Interviewer: How does the starting design sit on its target? It is an antibody Fv against a RepB family protein from Gammaproteobacteria, with each chain numbered sequentially.

Target: MALSDAERQRRYRDKRVAGRGGERRINLFVGESAWHALNRLAKHYGVTKRAMLERVIEAEDERVSDALPEPELEDYYLLRSNDR

Heavy chain (HC) and light chain (LC): VH: QVQLQESGPGLVKPSETLSLTCTVSGYSIISRYYWGWIRQPPGKGLEWIGSIKYRVYTNYNPSLKTRVTISVDTSKNQFSLKLSSVTAADTAVYYCARFGRDYSRPFGYVYPALAIWGQGTMVTVSS VL: QSALTQPPSASGSPGQSVTISCTGTSSDDGGINFVSWYQQHPGKAPKLMIYENFIRPSGVPDRFSGSKSGNTASLTVSGLQAEDEADYYCSSKTRTNVLVFGGGTKLTVL

The two are predicted to dock like this:
């Protein structure tokens, strides 16, 4: 039985929600200029560094996805390379 | 400009499914925006029901998630709400809305606030 | 359930300034971070007045301003006018992408 497009999208969304049970850990070091910029931005907006980092990442994700043609969006969100 | 218009039955019987449609004009529903449903019981505050970005992401209010489905009909440029097993507590004005985008910033981005709203439609759950 | 607390009412006379607060109750990250404000006149849909704590969308008068200090966001309406009489809601997105509204504040212009 072949899955319809709607069923595949629902299964994809379900897996993403399950894997996003609120929080995920990122464990790494960043360069000093990025660290200081993050501190300045967090102070500017009156938010935590964590919230500021999240906002910056989400804004860039929306900017990149907005620039992609529709056929490439699925690959982008599924973390797949494509032959453009 | 972008306009949103809710439509659907204004009266729904208890235990049945509430079904509403938001017709989008002036912009494509398959765009890279998030589209949401919000409700407001008479004389009460706003409650977010859920949001959808076509073929990417659907998210629901945890208090409603077992009863709610949001879907898109690309041929009609519409998105829809279904809320099953309704009771009198589901009587409310229902709004569809789109998240905003800030073009005054260097990058332009979708921000997590509802900038464009429909007019709202009253749905009463009654025998 | 609302994690955002607003006073149920506020009032001021024409020309005065009024501040409406929005306080988070979550202990995660010390409460709320990015807050939006909506104005709603009776029988009408909400209108976005402020997003990301202090940014005004195009077309919102500069007498509406937002600020945030710690776990409390504030909407200040200066130079009160009769048409500012409305309900005001704050809103914030949780870390799990759940959009939450405060209970609302009825602003009366005396």
């Amino acid at each position: 039985m072949a899955l319809s497009d709607a069923e595949r999208q629902r299964r994809y969304r379900d897996k993403r929600v399950a894997g996003r049970g609120g929080e995920r850990r990122i464990n790494l070091f960043v360069g000093e200029s990025a660290w200081h910029a993050l501190n300045r931005l967090a102070k500017h907006y009156g938010v935590t560094k964590r919230a500021m980092l999240e906002r910056v990442i989400e804004a860039e994700d929306e900017r990149v996805s907005d620039a992609l043609p529709e056929p490439e969006l699925e690959d982008y969100y599924l973390l797949r390379s494509n032959d453009r | 400009q972008v306009q949103l218009q809710e439509s659907g039955p204004g009266l729904v019987k208890p235990s049945e499914t509430l079904s509403l449609t938001c017709t989008v004009s002036g912009y494509s529903i398959i765009s890279r925006y998030y589209w949401g449903w919000i409700r407001q019981p008479p004389g009460k505050g706003l409650e977010w029901i859920g949001s959808i970005k076509y073929r990417v992401y659907t998210n629901y209010n945890p208090s409603l998630k077992t009863r709610v489905t949001i879907s898109v009909d690309t041929s009609k440029n519409q998105f829809s709400l279904k809320l099953s097993s309704v009771t009198a507590a589901d009587t409310a004005v229902y709004y569809c809305a789109r998240f905003g985008r800030d073009y005054s910033r260097p990058f332009g981005y979708v921000y997590p606030a509802l900038a464009i709203w429909g007019q709202g439609t009253m749905v009463t759950v009654s025998s | 359930q609302s994690a955002l607390t607003q006073p149920p009412s506020a009032s001021g006379s024409p020309g005065q300034s009024v501040t409406i607060s929005c306080t988070g109750t979550s202990s995660d990250d010390g409460g709320i971070n990015f807050v939006s404000w909506y104005q709603q006149h009776p029988g009408k849909a909400p209108k976005l007045m402020i997003y990301e704590n202090f940014i005004r969308p195009s077309g919102v008068p500069d007498r509406f301003s937002g600020s945030k200090s710690g776990n409390t966001a504030s909407l200040t309406v200066s130079g009160l006018q009769a048409e500012d009489e409305a309900d005001y809601y704050c809103s914030s997105k949780t870390r799990t992408n759940v959009l939450v509204f405060g209970g609302g504040t009825k602003l009366t212009v005396l």

Designer: The HC faces an acidic stretch, forming salt bridges to target E62, D66 and E74. The LC covers target H44 through R55, with LC F34 nestled among five residues there. All structures and binding effects here are computed, not measured, and may be mistaken.

Interviewer: Do HC R32Y and LC D28E give the target a stronger partner?

Designer: No, a predicted equivalent, so the start remains the reference, our best so far. In CDR-H1, arginine hydrogen-bonds to the backbone of target S65, D66 and L68. Tyrosine instead rests against target E62 and D66, perhaps compensating. LC position 28 makes no steady contact either way.

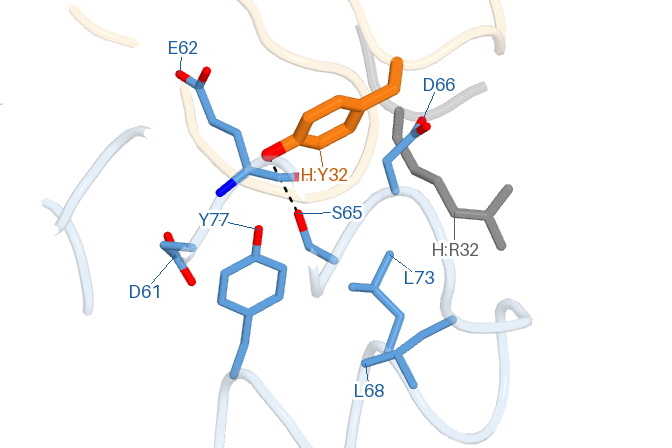
HC R32Y near target E62, S65, D66 and L68, with the old side chain gray, the new orange and the target blue. Here and below, any dashes link polar atoms that lie close in one sampled model; the text follows the consensus of the predictions, so the two can differ.

Interviewer: Suppose HC R105T and LC E52D are introduced. What happens to binding?

Designer: It likely improves, and this candidate becomes the reference. The shorter CDR-L2 acid keeps its salt bridge to target R55, while threonine in CDR-H3 gives up a hydrogen bond to target Y45. HC F107 moves from target R63 to A59. None of that clearly explains the gain.

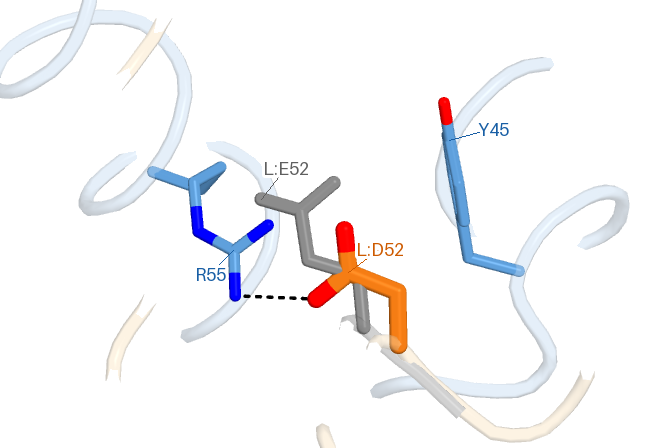
LC E52D with target Y45 and R55.

Interviewer: Would LC F34I with LC F54L be a step backward?

Designer: Yes, predicted binding worsens sharply. Both phenylalanines lie against target Y45, and LC F34, in CDR-L1, also meets V47, A51, M52 and R55. The mutant has no reliable placement, suggesting this patch needs at least one broad ring.

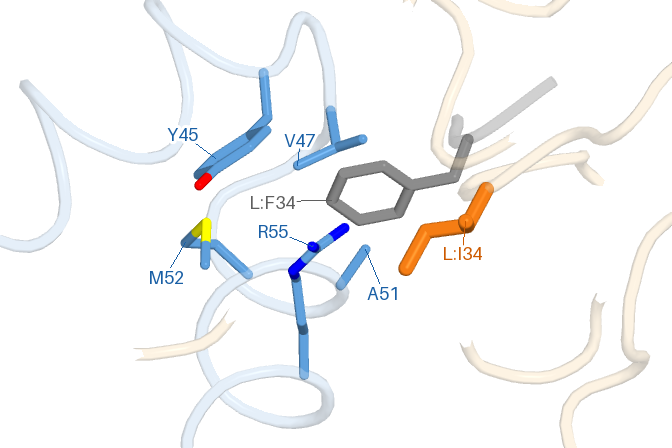
LC F34I with target Y45, V47, A51, M52 and R55.

Interviewer: Are LC N53L and LC R95N bad news?

Designer: Yes, the prediction is weaker binding. Leucine cannot keep asparagine's hydrogen bond to the target Y45 backbone. In CDR-L3, losing arginine removes a salt bridge to target E23, and the antibody shifts. Either loss could matter.

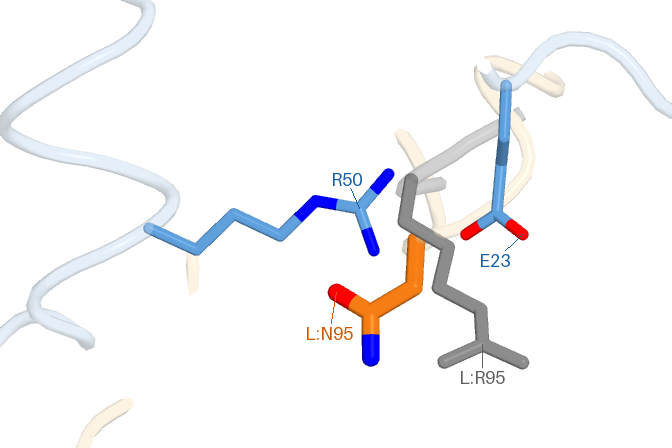
LC R95N with target E23 and R50.

Interviewer: In which direction do HC Y57D and LC N97K push binding?

Designer: Nowhere much, as modelled. The CDR-H2 tyrosine only grazes target V17, and neither new residue finds a steady partner. The pose shifts and HC R55 loses target E74, but the reference stands.

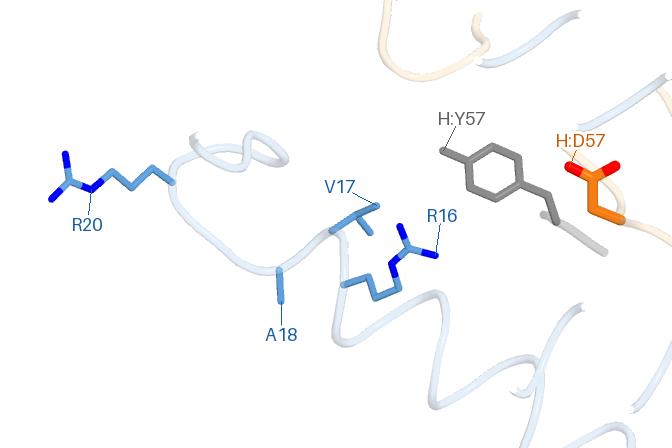
HC Y57D near target R16, V17, A18 and R20.

Interviewer: Are HC T58V, HC Y109E and LC N33Y expected to enhance or reduce affinity?

Designer: To reduce it. HC Y109, in CDR-H3, lies against target R55 and A59 and hydrogen-bonds to R55; glutamate does neither. The bulkier LC Y33 keeps target A51 but loses V47 and the T48 backbone bond. HC position 58 has little contact to lose.

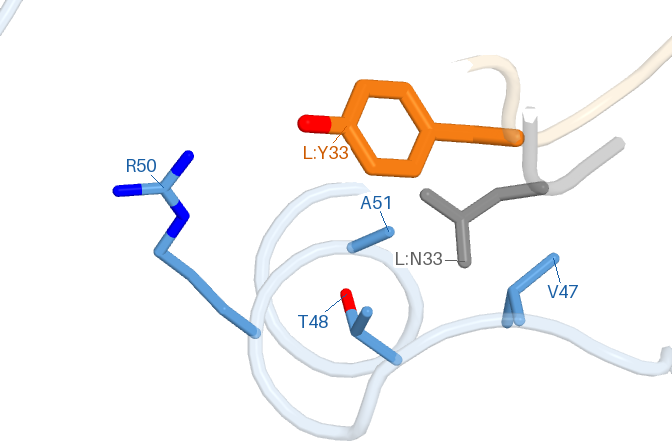
LC N33Y with target V47, T48, R50 and A51.

Interviewer: Do HC I29S and HC Y34T make a stronger partner?

Designer: Yes, a stronger one is predicted, and both carry forward. In CDR-H1, serine hydrogen-bonds to target E70 where isoleucine had no steady contact, and HC S31 joins it. Threonine loses tyrosine's bond to target E62, but HC K53 gains D61 and Y77. Small hydroxyl residues may let this loop fit the acidic surface better.

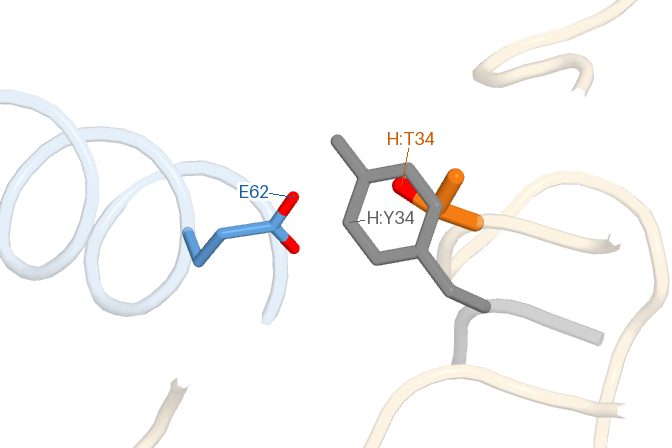
HC Y34T with target E62.

Interviewer: What if HC T105L, LC N33D and LC D52E go in?

Designer: Binding probably weakens greatly. Yet LC D33 keeps asparagine's contacts and adds a salt bridge to target R50, LC E52 still pairs with R55, and HC position 105 stays uninvolved. HC S29 loses target E70, but that hardly explains such a fall.

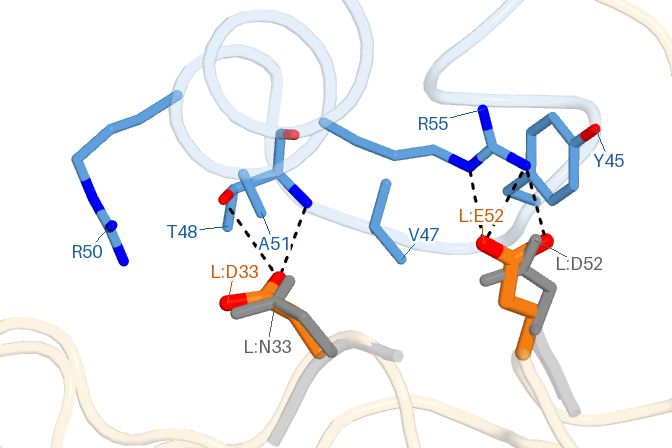
LC N33D and D52E with target T48, R50 and R55.

Interviewer: Would LC N33D and LC D52E alone be a step backward?

Designer: Yes, predicted binding worsens, though less severely, so the leucine apparently added to the damage. Both positions retain their main partners, target T48 and R55, leaving the decline unexplained.

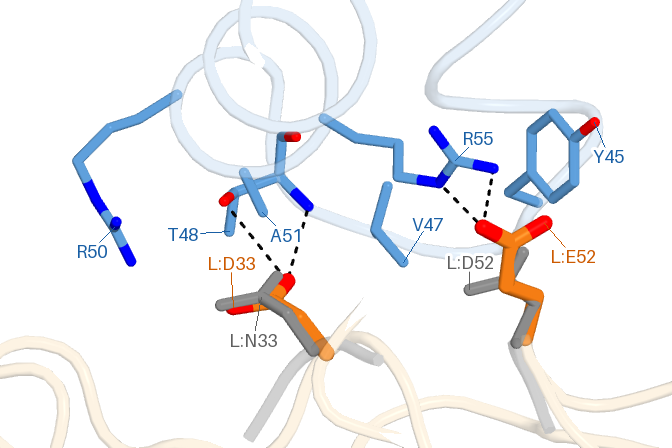
LC N33D and D52E near target V47, T48, A51 and R55.

Interviewer: Is HC V110E with LC D52Q bad news?

Designer: Very bad news, by the prediction. The CDR-H3 valine rests on target E62, so glutamate puts two negative charges together. Glutamine reduces the salt bridge with target R55 to a hydrogen bond. Both plausibly spoil the charge match.

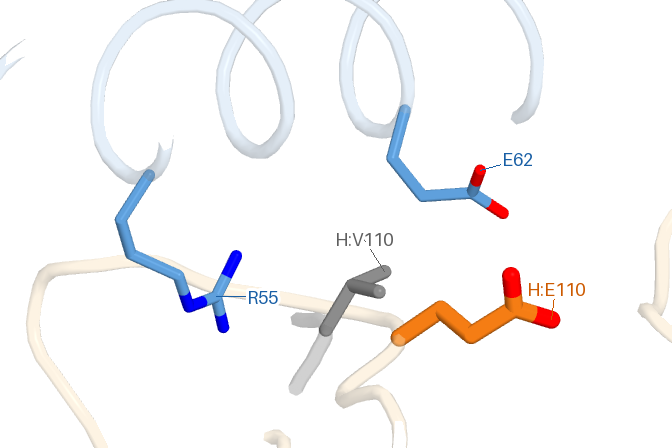
HC V110E with target R55 and E62.

Interviewer: Which way do HC K53Q and LC N97T push binding?

Designer: Steeply downward in the model, with no dependable pose. The CDR-H2 lysine bridges target D61 and E62, which neutral glutamine cannot do. LC N97 only brushes target E58, so I suspect the lysine's loss, though it isn't isolated.

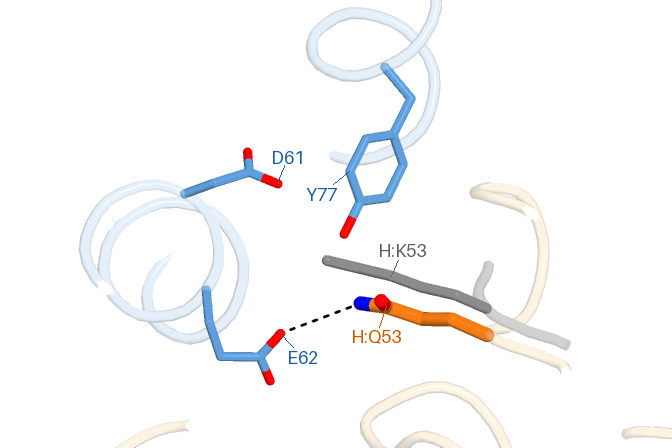
HC K53Q with target D61, E62 and Y77.

Interviewer: Should HC Y33N, HC Y57L and LC R95P enhance or reduce affinity?

Designer: They are expected to reduce it. Proline forfeits the salt bridge to target E23. Leucine still touches target Y77 but loses the backbone hydrogen bond HC Y57 now makes there. Asparagine drops faint contacts with target E62 and D66, and several other HC polar links disappear.

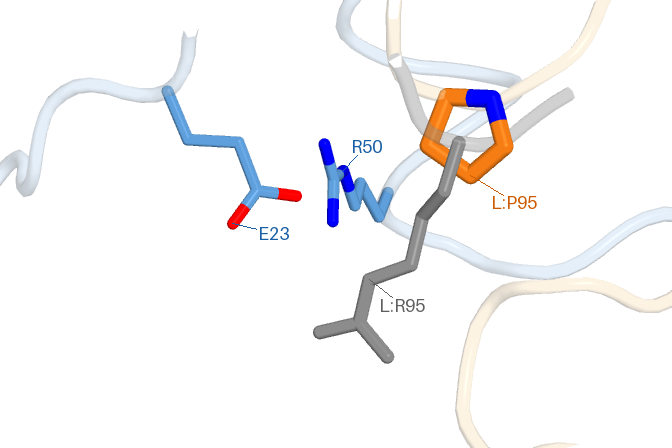
LC R95P with target E23 and R50.

Interviewer: Do HC Y103W and LC D29Y give a stronger partner?

Designer: No, a comparable one is predicted. These CDR-H3 and CDR-L1 residues only skim target D66 and T48, respectively, and their larger replacements find nothing steady to hold. The reference stays.

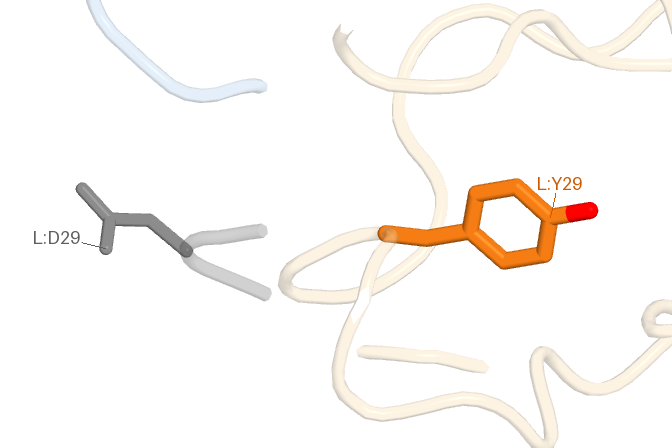
LC D29Y, with the old binder overlaid on the new pose and no target residue near enough to draw.

Interviewer: Suppose HC P112G is combined with LC N33D and LC D52E. What happens?

Designer: Binding likely improves, and all three enter the reference. The LC pair alone was unfavorable, so glycine makes the difference in this setting. It has no steady contact itself, but replacing rigid proline may let CDR-H3 settle: HC Y111 now lies against target R55. LC E52 also reaches target Y45.

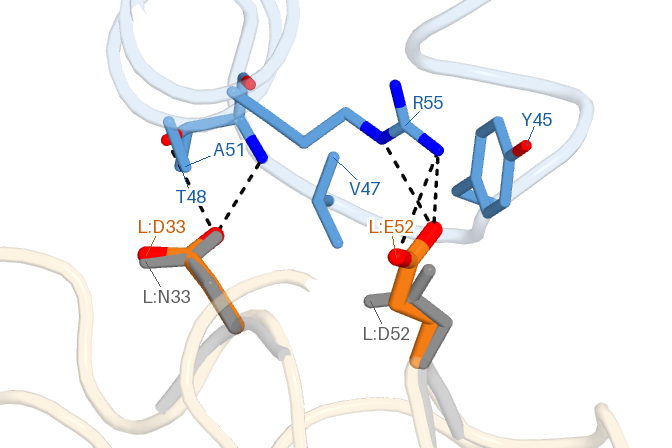
LC N33D and D52E with target Y45, T48 and R55.

Interviewer: Would HC Y109F, HC Y111P and LC F34Y be a step backward?

Designer: Yes, a large predicted one. HC F109 preserves the contacts with target E58, A59 and E62. Proline, however, loses E58 and could distort CDR-H3, while LC Y34 loses M52, perhaps because its hydroxyl suits that greasy spot poorly. The blame can't be divided.

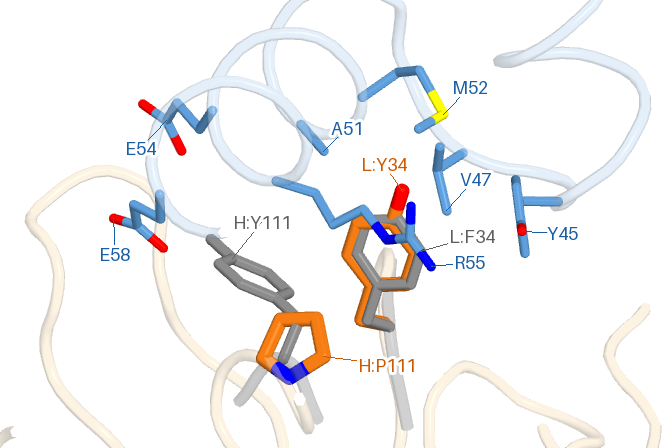
LC F34Y and HC Y111P with target M52, R55 and E58.

Interviewer: Are HC R32W and LC R95Y bad news?

Designer: Yes, modelled binding declines. Tryptophan lies against target L73, E74 and Y77 but surrenders three backbone bonds and a salt bridge to E70. Tyrosine gains contacts around target T48 and A51 but loses E23. The added packing seems not to repay the lost polar links.

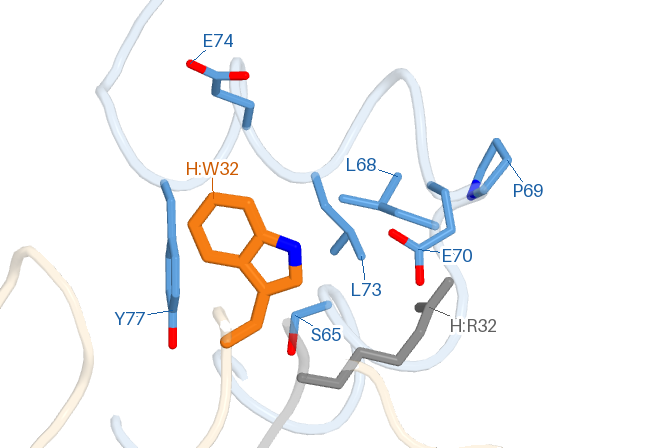
HC R32W with target S65, L68, E70, L73 and Y77.

Interviewer: Where do HC Y109E and LC T96L push binding?

Designer: Downward, according to the prediction. Glutamate abandons the ring's contacts with target E58, A59 and E62, a patch likely to repel another acid. The CDR-L3 leucine gains contact with target E23, apparently too little to compensate.

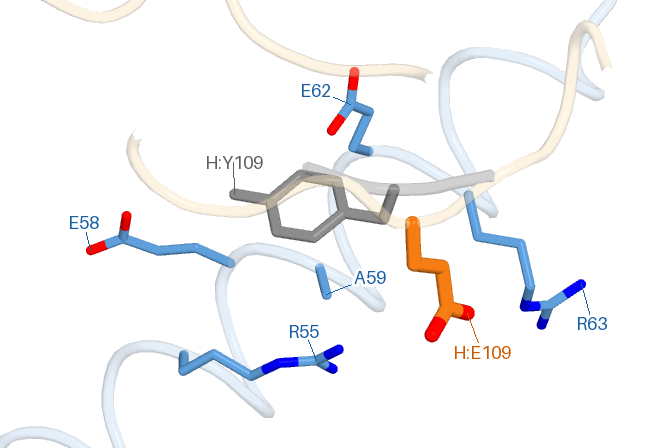
HC Y109E with target R55, E58, A59, E62 and R63.

Interviewer: Are HC T105L and HC L114F expected to enhance or reduce affinity?

Designer: Neither, so they are left out. These CDR-H3 positions have no steady target contact before or after. The earlier penalty from HC T105L seems to depend on its surroundings.

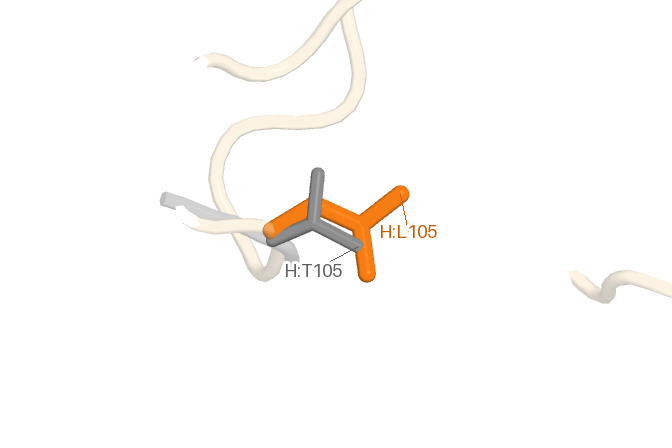
HC T105L, with no target residue close enough to draw.

Interviewer: Which design comes out best?

Designer: The one carrying HC I29S, Y34T, R105T and P112G with LC N33D, while LC position 52 returns to glutamate. Its predicted binding is far better than the start's, with moderate confidence in the interface.

Its sequences: VH: QVQLQESGPGLVKPSETLSLTCTVSGYSSISRYTWGWIRQPPGKGLEWIGSIKYRVYTNYNPSLKTRVTISVDTSKNQFSLKLSSVTAADTAVYYCARFGRDYSTPFGYVYGALAIWGQGTMVTVSS VL: QSALTQPPSASGSPGQSVTISCTGTSSDDGGIDFVSWYQQHPGKAPKLMIYENFIRPSGVPDRFSGSKSGNTASLTVSGLQAEDEADYYCSSKTRTNVLVFGGGTKLTVL

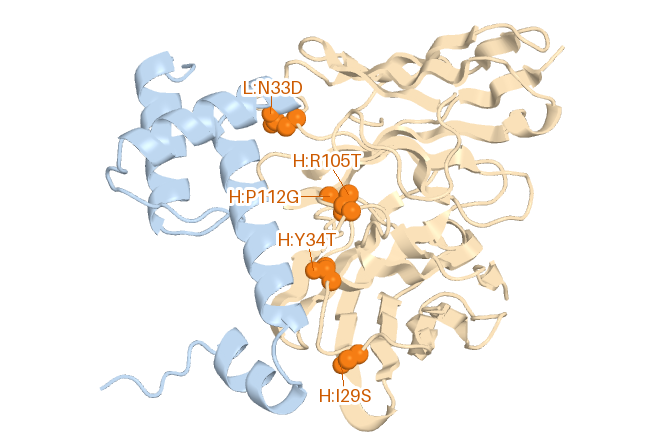
The whole final complex, with the target pale blue, the binder pale orange and side chains differing from the start as orange spheres.

Interviewer: What does this target want from a binder?

Designer: The predictions favor positive charges and hydroxyls along its acidic face: HC K53 at target D61, HC R101 at D66, and HC S29, S31 and R32 at E70. They favor rings at HC 109 and 111 over target R55 to E62, and at LC 34 and 54 around Y45. LC 52 suits an acid facing target R55, and LC 95 an arginine facing E23. HC G112 helps when paired with LC D33 and E52.

They argue against acids at HC 109 or 110, neutralizing the salt bridges at HC 53, LC 52 or LC 95, and shrinking both LC rings. Because the mutations come in groups, most single-position preferences remain inferences.